Biochemist: The target is AP complex subunit sigma: MQFMLLFSRQGKLRLQKWYVPLSDKERKKISRDLVQTILARKPKMCSFLEWRDLKIVYKRYASLYFCCAVEDQDNELITLEIIHRYVELLDKYFGSVCELDIIFNFEKAYFILDEFLLGGRPRRRPRRMC

The starting minibinder is: ENYDYAAMSLDELKAFVRRQSTMIMKREGKMDVALDIIAAKIKQMPISPSTKKELRKVAQKEIEELENQ

Predicted complex (target, then binder):
């Protein structure tokens, strides 16, 4: 996994986690272009797309989009399960998680993500979950 | 102008937050901006964390409904 983004239906970036060394300029350009591409897709289009040299896996939960960028050798179905699992962890912590919960508790959303993923891969045995 | 949030019931706080959410959403016209503003207002309220959580649900729902109009 190269990065994960959470963004609103209006395109506001709510969380970004980068596992590859990119400049702030590169991160902003990637985020803007990718968010615009995803939001331009029709609601019934599948949760997978190829974008530049990356495979993009995304899914909407409530008012938030969850987006992961992975390499060609990575499994898209495993990546979709990672998104689902992260949403489950957020939901356990916040109780019916909504966008305001992420805005209000930004640091906790990052903490949960870091406890779940190490270097962009699921931890073998989570120490503390919800 | 001066609100005693600690003296307000949960139902009164919900009504207040709903009214604030409506005002902010109509003024700003954009959901992402309205959510940022109401989050900051709720964060500053001298009330319990569990009450803040209920108010976030109320604000989220109201702003989403106005966006869909």
């Amino acid at each position: 996994m190269q990065f994960m983004l959470l963004f609103s239906r209006q395109g506001k970036l709510r969380l970004q986690k980068w596992y590859v060394p990119l400049s702030d300029k590169e991160r902003k350009k990637i985020s803007r272009d990718l968010v615009q591409t995803i939001l331009a897709r029709k609601p019934k289009m599948c949760s997978f797309l190829e974008w530049r040299d990356l495979k993009i896996v995304y899914k909407r939960y409530a008012s938030l989009y969850f987006c992961c960028a992975v390499e060609d050798q990575d499994n898209e179905l495993i990546t979709l399960e990672i998104i689902h699992r992260y949403v489950e962890l957020l939901d356990k912590y916040f109780g019916s998680v909504c966008e305001l919960d992420i805005i209000f508790n930004f640091e906790k959303a990052y903490f949960i993500l870091d406890e779940f993923l190490l270097g962009g891969r699921p931890r073998r045995r989570p120490r503390r979950m919800c | 102008e001066n609100y005693d949030y600690a003296a307000m019931s949960l139902d009164e706080l919900k009504a207040f937050v709903r009214r604030q959410s409506t005002m902010i959403m109509k003024r700003e016209g954009k959901m992402d901006v309205a959510l940022d503003i109401i989050a900051a207002k709720i964060k500053q309220m001298p009330i319990s964390p569990s009450t803040k959580k209920e108010l976030r649900k109320v604000a989220q729902k109201e702003i989403e409904e106005l966006e869909n109009q």

How does it sit on the target?

Structural biologist: It has no reliable placement. Every structure and binding outcome here is a computed prediction, with nothing measured experimentally.

Biochemist: The first step makes the binder mutations Met31→His, Lys52→Met and Arg56→Lys. Do they reduce binding?

Structural biologist: Yes, they reduce predicted binding. Position 31, in the binder's second helix, becomes more polar, while the third helix loses a positive charge at 52 and keeps one at 56. Neither design docks convincingly, so contacts cannot explain the drop. The start remains the current lead.

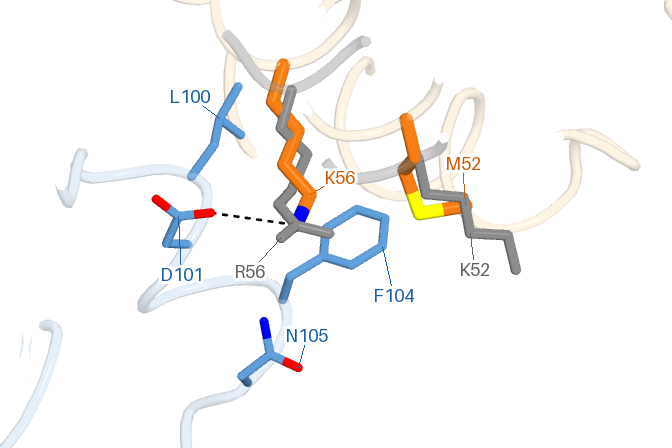
Binder mutations Arg56→Lys and Lys52→Met, with old side chains gray, new ones orange, and target Leu100, Asp101, Phe104 and Asn105 blue. Dashes in these pictures mark polar contacts in a single prediction; the text counts only contacts that most of the models share.

Biochemist: Where does a variant with Glu64→Asn, Glu67→Leu and Asn68→Gln stand relative to the current lead?

Structural biologist: Behind it, by prediction. The end of the third helix loses two negative charges, but placement stays uncertain and the cause is unclear. The mutations are dropped.

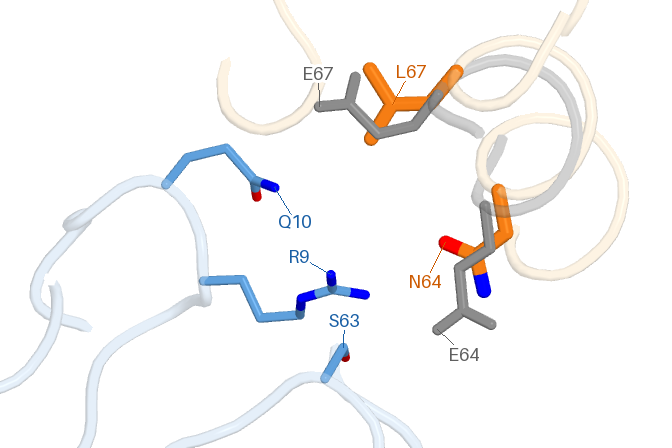
Binder mutations Glu67→Leu and Glu64→Asn, with target Arg9, Gln10 and Ser63.

Biochemist: Are Ala39→Gln, Lys57→Asp and Gln60→Lys an improvement?

Structural biologist: No, they are a predicted setback. The second helix gains a longer polar side chain, and the third has one charge reversed and another added. With no dependable pose, I cannot say which matters. We keep the start.

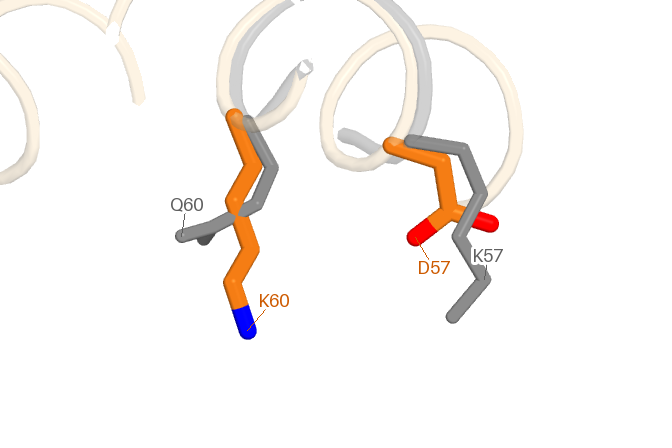
Binder mutations Lys57→Asp and Gln60→Lys, with the old binder overlaid on the variant's pose and no target residue near enough to draw.

Biochemist: With Asp32→Gln, Lys52→Asp and Lys53→Tyr, does the binder gain or lose affinity?

Structural biologist: It loses predicted affinity. An acid in the second helix becomes neutral, and two lysines in the third give way to an acid and an aromatic ring. There is still no trustworthy interface to interpret, and the start stays.

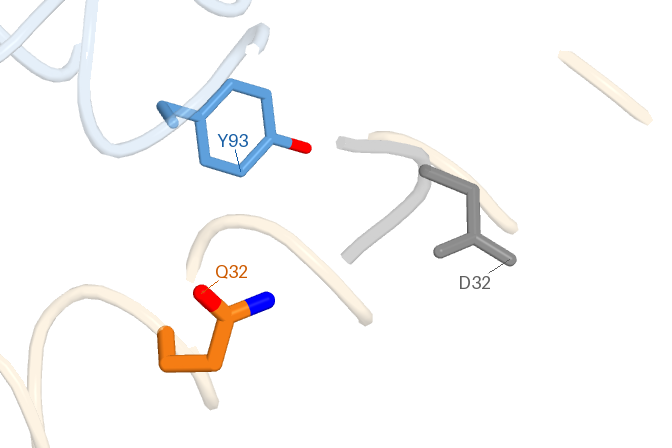
Binder mutation Asp32→Gln and target Tyr93, with the old binder overlaid on the variant's pose.

Biochemist: Should Asp32→Ser, Ile42→Met and Glu62→Gln be considered a downgrade?

Structural biologist: No, a large predicted upgrade. The binder now takes a defined position. In its second helix, Ser32 rests against target Gln10 and Lys12 and makes a backbone hydrogen bond to target Arg14, while Met42 grazes target Leu100 and Phe104. Binder Gln62, in the third helix, makes no lasting contact.

Small, neutral serine may fit against that target loop better than aspartate, and flexible methionine may suit the hydrophobic pair, but the effects cannot be separated. All three mutations carry forward as the current lead.

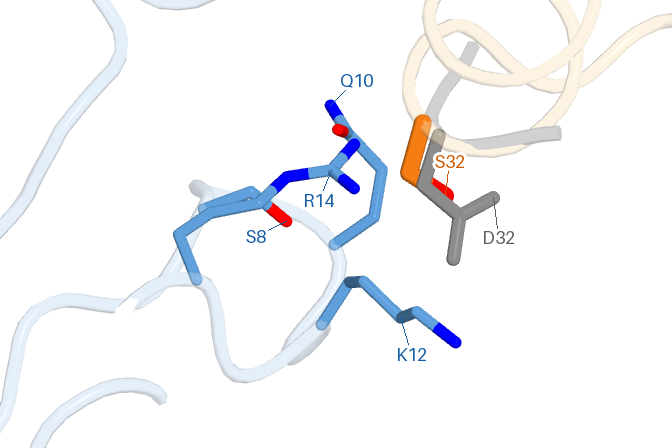
Binder mutation Asp32→Ser, with target Ser8, Gln10, Lys12 and Arg14.

Biochemist: Would it bind better or worse after Met42→Ile, Arg56→Glu and Lys57→Arg?

Structural biologist: Far worse, the prediction says, and the defined pose disappears. In the current lead, binder Arg56 lies against target Leu100 and Phe104 and forms a salt bridge with target Asp101. Binder Lys57 pairs with that same aspartate and hydrogen-bonds to the target backbone at Phe94, Gly95 and Ser96.

Glutamate at 56 probably repels the aspartate, and arginine's broad tip may not fit where lysine's compact one does. Restoring isoleucine at 42 could also contribute. None is kept.

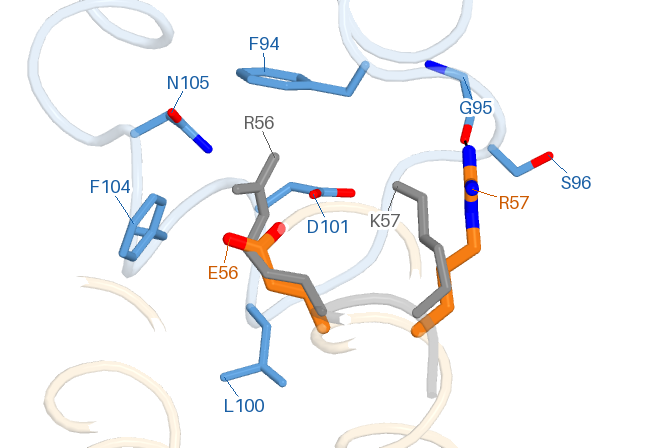
Binder mutations Arg56→Glu and Lys57→Arg, with target Phe94, Gly95, Ser96, Leu100, Asp101 and Phe104.

Biochemist: Do Gln20→Glu, Arg56→Ile and Gln60→Tyr reduce binding?

Structural biologist: No, they greatly increase predicted binding. Binder Ile56 gives up arginine's salt bridge but nestles against target Leu100, Asp101 and Phe104. At binder position 60, glutamine touched target Cys98 and hydrogen-bonded to the backbone of target Leu100. Tyrosine instead covers target Cys98, Glu99 and Leu100 and hydrogen-bonds to target Ser63. Binder Glu20, in the first helix, has no persistent contact, like the glutamine before it.

Elsewhere, binder Lys52 gains contact with target Phe104. The binder also loses Lys30's contact with target Gln10, Lys53's hydrogen bond to the target's Phe94 backbone, and Glu67's salt bridge with target Arg9. I infer that better coverage of the hydrophobic patch outweighs those losses, though no mutation is tested alone. This variant becomes the current lead.

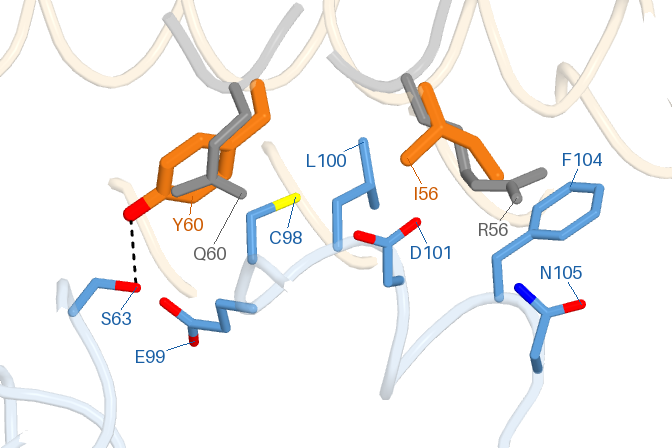
Binder mutations Arg56→Ile and Gln60→Tyr, with target Ser63, Cys98, Glu99, Leu100, Asp101 and Phe104.

Biochemist: Where do Ile38→Lys, Lys43→Gln and Glu67→Val leave us relative to that design?

Structural biologist: Far behind in predicted binding, without a settled pose. In the current lead, the binder's second helix sets Ile38 against target Leu100 and Lys43 against target Phe104, while binder Glu67 only brushes target Gln10. Placing a charge beside leucine is plausibly costly, and glutamine offers the ring less hydrocarbon than lysine does. The current lead stands.

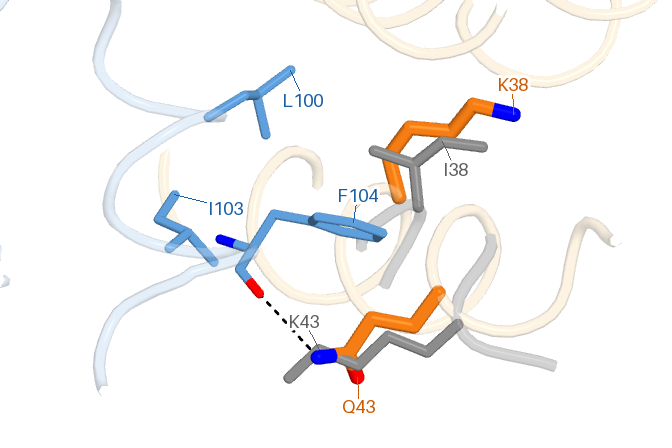
Binder mutations Lys43→Gln and Ile38→Lys, with target Leu100, Ile103 and Phe104.

Biochemist: Is the step with Lys43→Tyr, Lys53→Ile and Lys57→Ser an improvement?

Structural biologist: No, it is a large predicted setback, and the binder sits differently. Its Tyr43 meets target His84 instead of Phe104. Binder Lys53 hydrogen-bonded to the backbone of target Tyr93 and leaned on target Phe94, whereas Ile53 meets target Ile78. Binder Ser57 holds no stable contact. Losing the lysines that engage the target backbone may release the original arrangement. We discard these mutations.

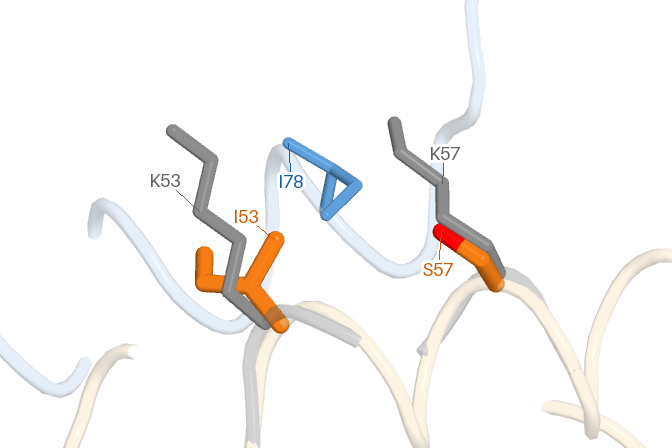
Binder mutations Lys57→Ser and Lys53→Ile and target Ile78, with the old binder overlaid on the variant's pose.

Biochemist: Do Met31→Leu, Ala39→Phe and Glu67→Asp gain or lose affinity?

Structural biologist: They lose much of the predicted affinity, and placement becomes uncertain. Binder Met31 only skims target Gln10 and Glu99, and binder Glu67 is similarly peripheral. Binder Ala39, however, sits directly against target Phe104, where there may be room for a methyl group but not another ring. The current lead is unchanged.

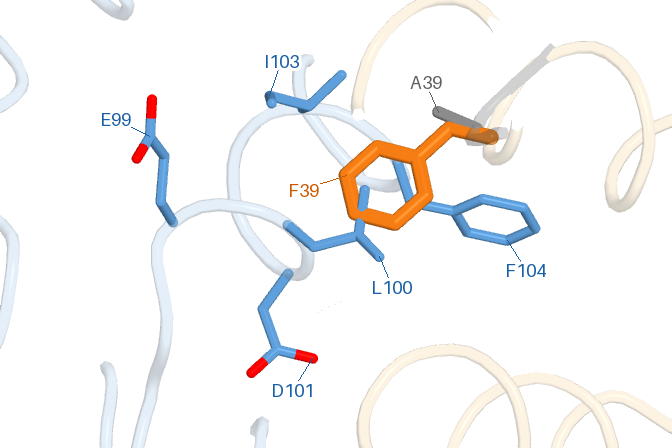
Binder mutation Ala39→Phe, overlaid on the earlier pose, with target Glu99, Leu100, Asp101, Ile103 and Phe104.

Biochemist: Should I count Met31→His, Ile56→Val and Ala59→Phe as a downgrade?

Structural biologist: Yes, a large one by prediction, with no clear docking. Valine is one carbon smaller than isoleucine and may fill the space by target Leu100 and Phe104 less well. Binder Ala59, in the third helix, just reaches target Leu100, so phenylalanine could crowd it. Histidine's share is unknown, and none carries forward.

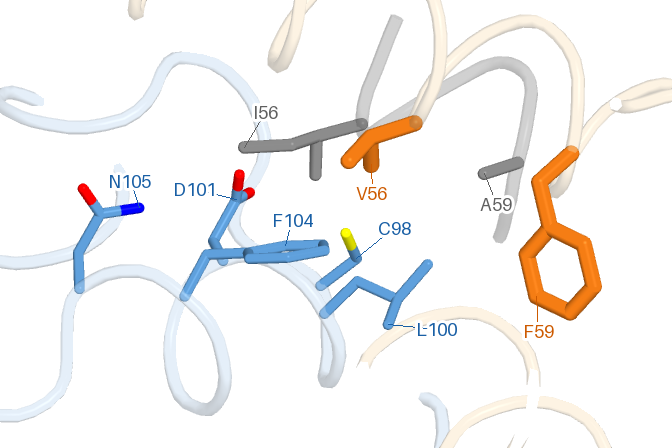
Binder mutations Ile56→Val and Ala59→Phe, with target Cys98, Leu100, Asp101 and Phe104.

Biochemist: Would binding be better or worse after Lys53→Ile, Lys57→Glu and Ala59→Glu?

Structural biologist: Much worse, as modelled, and the pose is no longer reliable. Glutamate at binder position 57 cannot donate lysine's hydrogen bonds and would face the like charge of target Asp101. Isoleucine at 53 removes another donor, and glutamate at 59 puts charge near target Leu100. Any of these could hurt, and we keep the current lead.

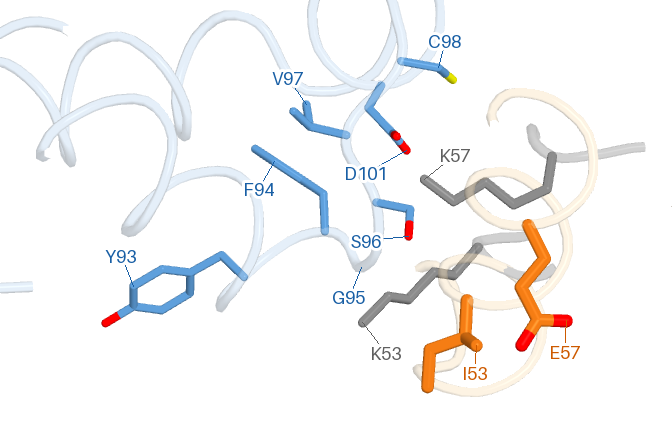
Binder mutations Lys57→Glu and Lys53→Ile, overlaid on the earlier pose, with target Tyr93 through Cys98 and Asp101.

Biochemist: Do Asp36→Asn, Ile38→Phe and Ile56→Leu reduce binding?

Structural biologist: Yes, predicted binding falls sharply, leaving no convincing placement. Binder Asp36, in the second helix, forms a salt bridge with target Arg14 that neutral asparagine cannot preserve. Both binder isoleucines touch target Leu100. Their replacements remain hydrophobic, so shape may matter there, although the lost charge could also account for the result. These are dropped.

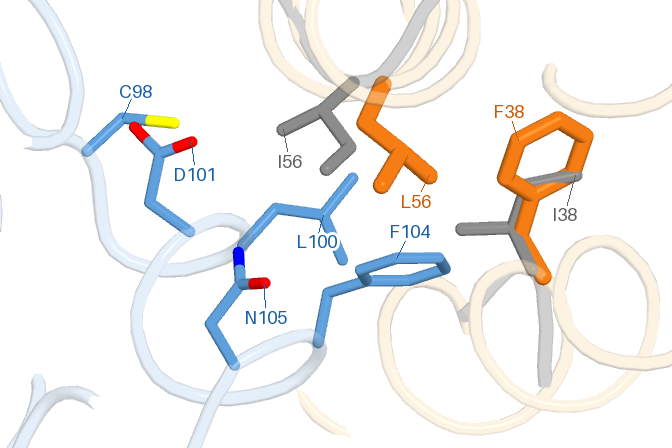
Binder mutations Ile56→Leu and Ile38→Phe, overlaid on the earlier pose, with target Cys98, Leu100, Asp101 and Phe104.

Biochemist: Where does the variant with Lys53→Met, Lys57→Tyr and Tyr60→Phe stand?

Structural biologist: Far behind the current lead in the predictions, with its position unresolved. Phenylalanine keeps the ring but lacks the hydroxyl for bonding to target Ser63. The other mutations remove the amino groups suited to the target's backbone and Asp101. Hydrophobic bulk seems a poor substitute for these polar links, and the variant is set aside.

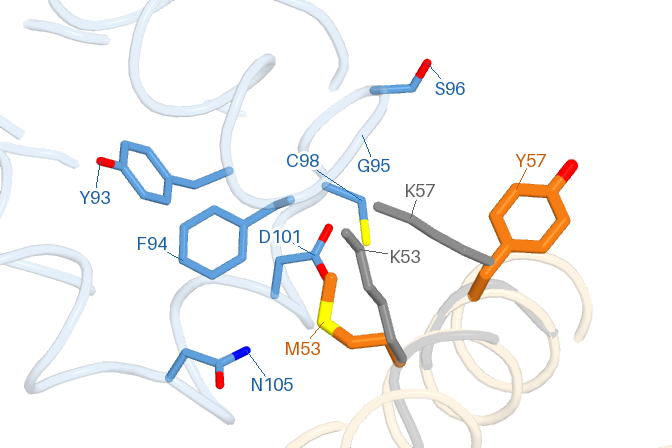
Binder mutations Lys57→Tyr and Lys53→Met, overlaid on the earlier pose, with target Tyr93, Phe94, Gly95, Ser96 and Asp101.

Biochemist: Are Lys57→Gln, Tyr60→Arg and Glu67→Asp an improvement?

Structural biologist: No, they are a large move backward in computed binding, without a dependable pose. Glutamine can donate hydrogen bonds but cannot form a salt bridge with target Asp101. Arginine lacks the aromatic ring that lies across target Cys98, Glu99 and Leu100. I suspect those losses more than the shortened acid at binder position 67. The current lead holds.

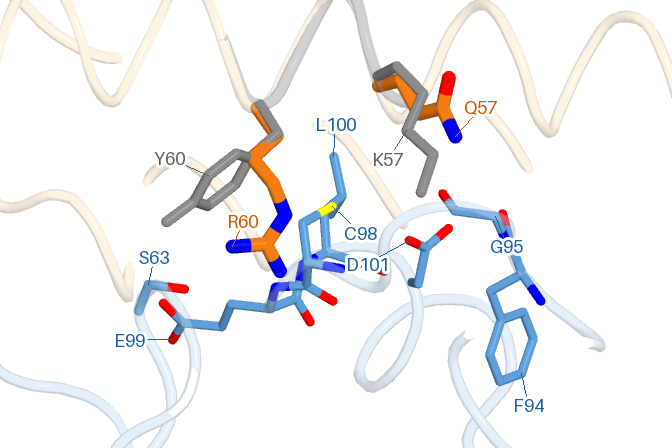
Binder mutations Lys57→Gln and Tyr60→Arg, overlaid on the earlier pose, with target Ser63, Phe94, Gly95 and Cys98 through Asp101.

Biochemist: Is affinity gained or lost with Ser32→Glu, Lys43→Val and Ala59→Lys?

Structural biologist: Predicted affinity drops steeply, and the docking becomes ambiguous. Binder Ser32 sits close to target Lys12 and Arg14. Glutamate might seem to suit those positive neighbors, but designs with aspartate or glutamine there also lack a clear pose, so small size may matter more. Valine at 43 may also fall short of target Phe104, while lysine at 59 brings charge toward target Leu100. None is retained.

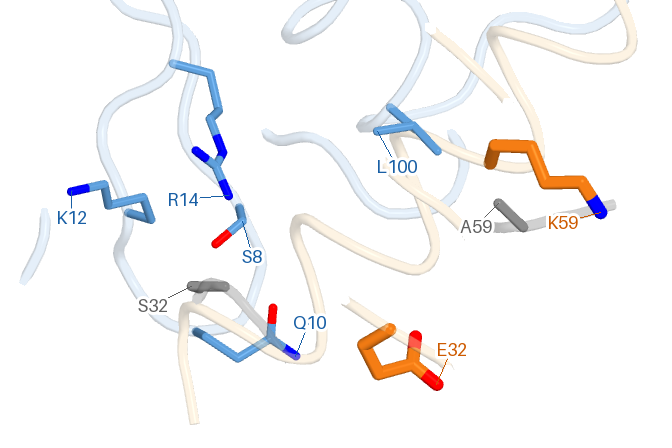
Binder mutations Ser32→Glu and Ala59→Lys, overlaid on the earlier pose, with target Ser8, Gln10, Lys12, Arg14 and Leu100.

Biochemist: Is the step with Asp36→Arg, Lys43→Leu and Lys57→Glu a downgrade?

Structural biologist: Yes, a severe predicted downgrade, with no secure placement. Two salt bridges become likely repulsions, as binder Arg36 would face target Arg14 and binder Glu57 would face target Asp101. Leucine could in principle suit target Phe104, but its effect is hidden among the charge reversals. We stay with the current lead.

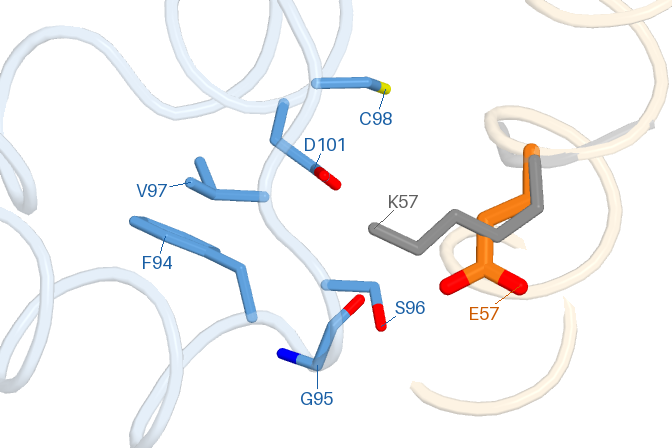
Binder mutation Lys57→Glu, overlaid on the earlier pose, with target Phe94 through Cys98 and Asp101.

Biochemist: Would it bind better or worse with Met31→Tyr, Ala39→Ile and Ala59→Asn?

Structural biologist: It is expected to bind far worse, and no pose is well supported. All three side chains grow. Branched isoleucine may crowd target Phe104, consistent with the losses in variants carrying glutamine or phenylalanine at binder position 39, though the other two mutations could contribute. These are not kept.

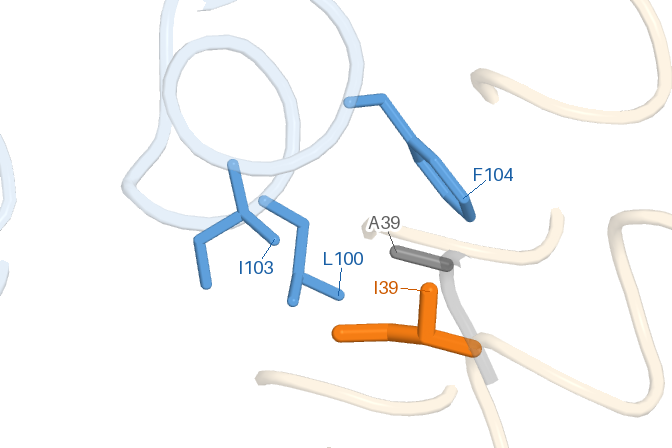
Binder mutation Ala39→Ile, with target Leu100, Ile103 and Phe104.

Biochemist: Which design is best overall?

Structural biologist: The one carrying Gln20→Glu, Asp32→Ser, Ile42→Met, Arg56→Ile, Gln60→Tyr and Glu62→Gln. It is predicted to bind far better than the start, with a confidently modelled interface.

Its sequence is: ENYDYAAMSLDELKAFVRRESTMIMKREGKMSVALDIIAAKMKQMPISPSTKKELIKVAYKQIEELENQ

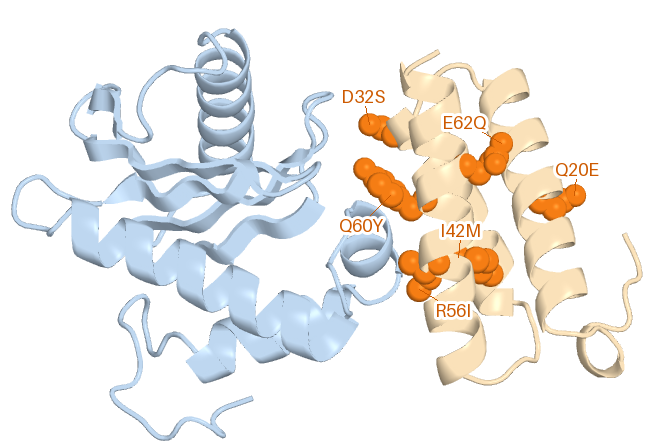
The whole final complex, with the target pale blue, the binder pale orange, and side chains that differ from the start as orange spheres.

Biochemist: What does this target want from a binder?

Structural biologist: The predictions favor two helices fitted closely around target Leu100 and Phe104. Binder Leu35, Ile38, Ile56 and Tyr60 cover the leucine, while binder Ala39, Met42, Ile56, Lys43 and Lys52 surround the phenylalanine, the lysines presumably using their hydrocarbon stems.

Around that patch, they favor specific polar side chains on the binder: a small serine at 32 and an acid at 36 for target Arg14, lysines at 53 and 57 for the target backbone from Tyr93 to Ser96, and tyrosine at 60 for target Ser63. Binder Lys57 also complements target Asp101, and every variant replacing it fares worse.

They disfavor reversing the salt-bridge charges, enlarging the binder's alanines at 39 and 59, and adding charge or changing shape at its isoleucines 38 and 56. Because the mutations always come in groups, each single-position preference remains an inference.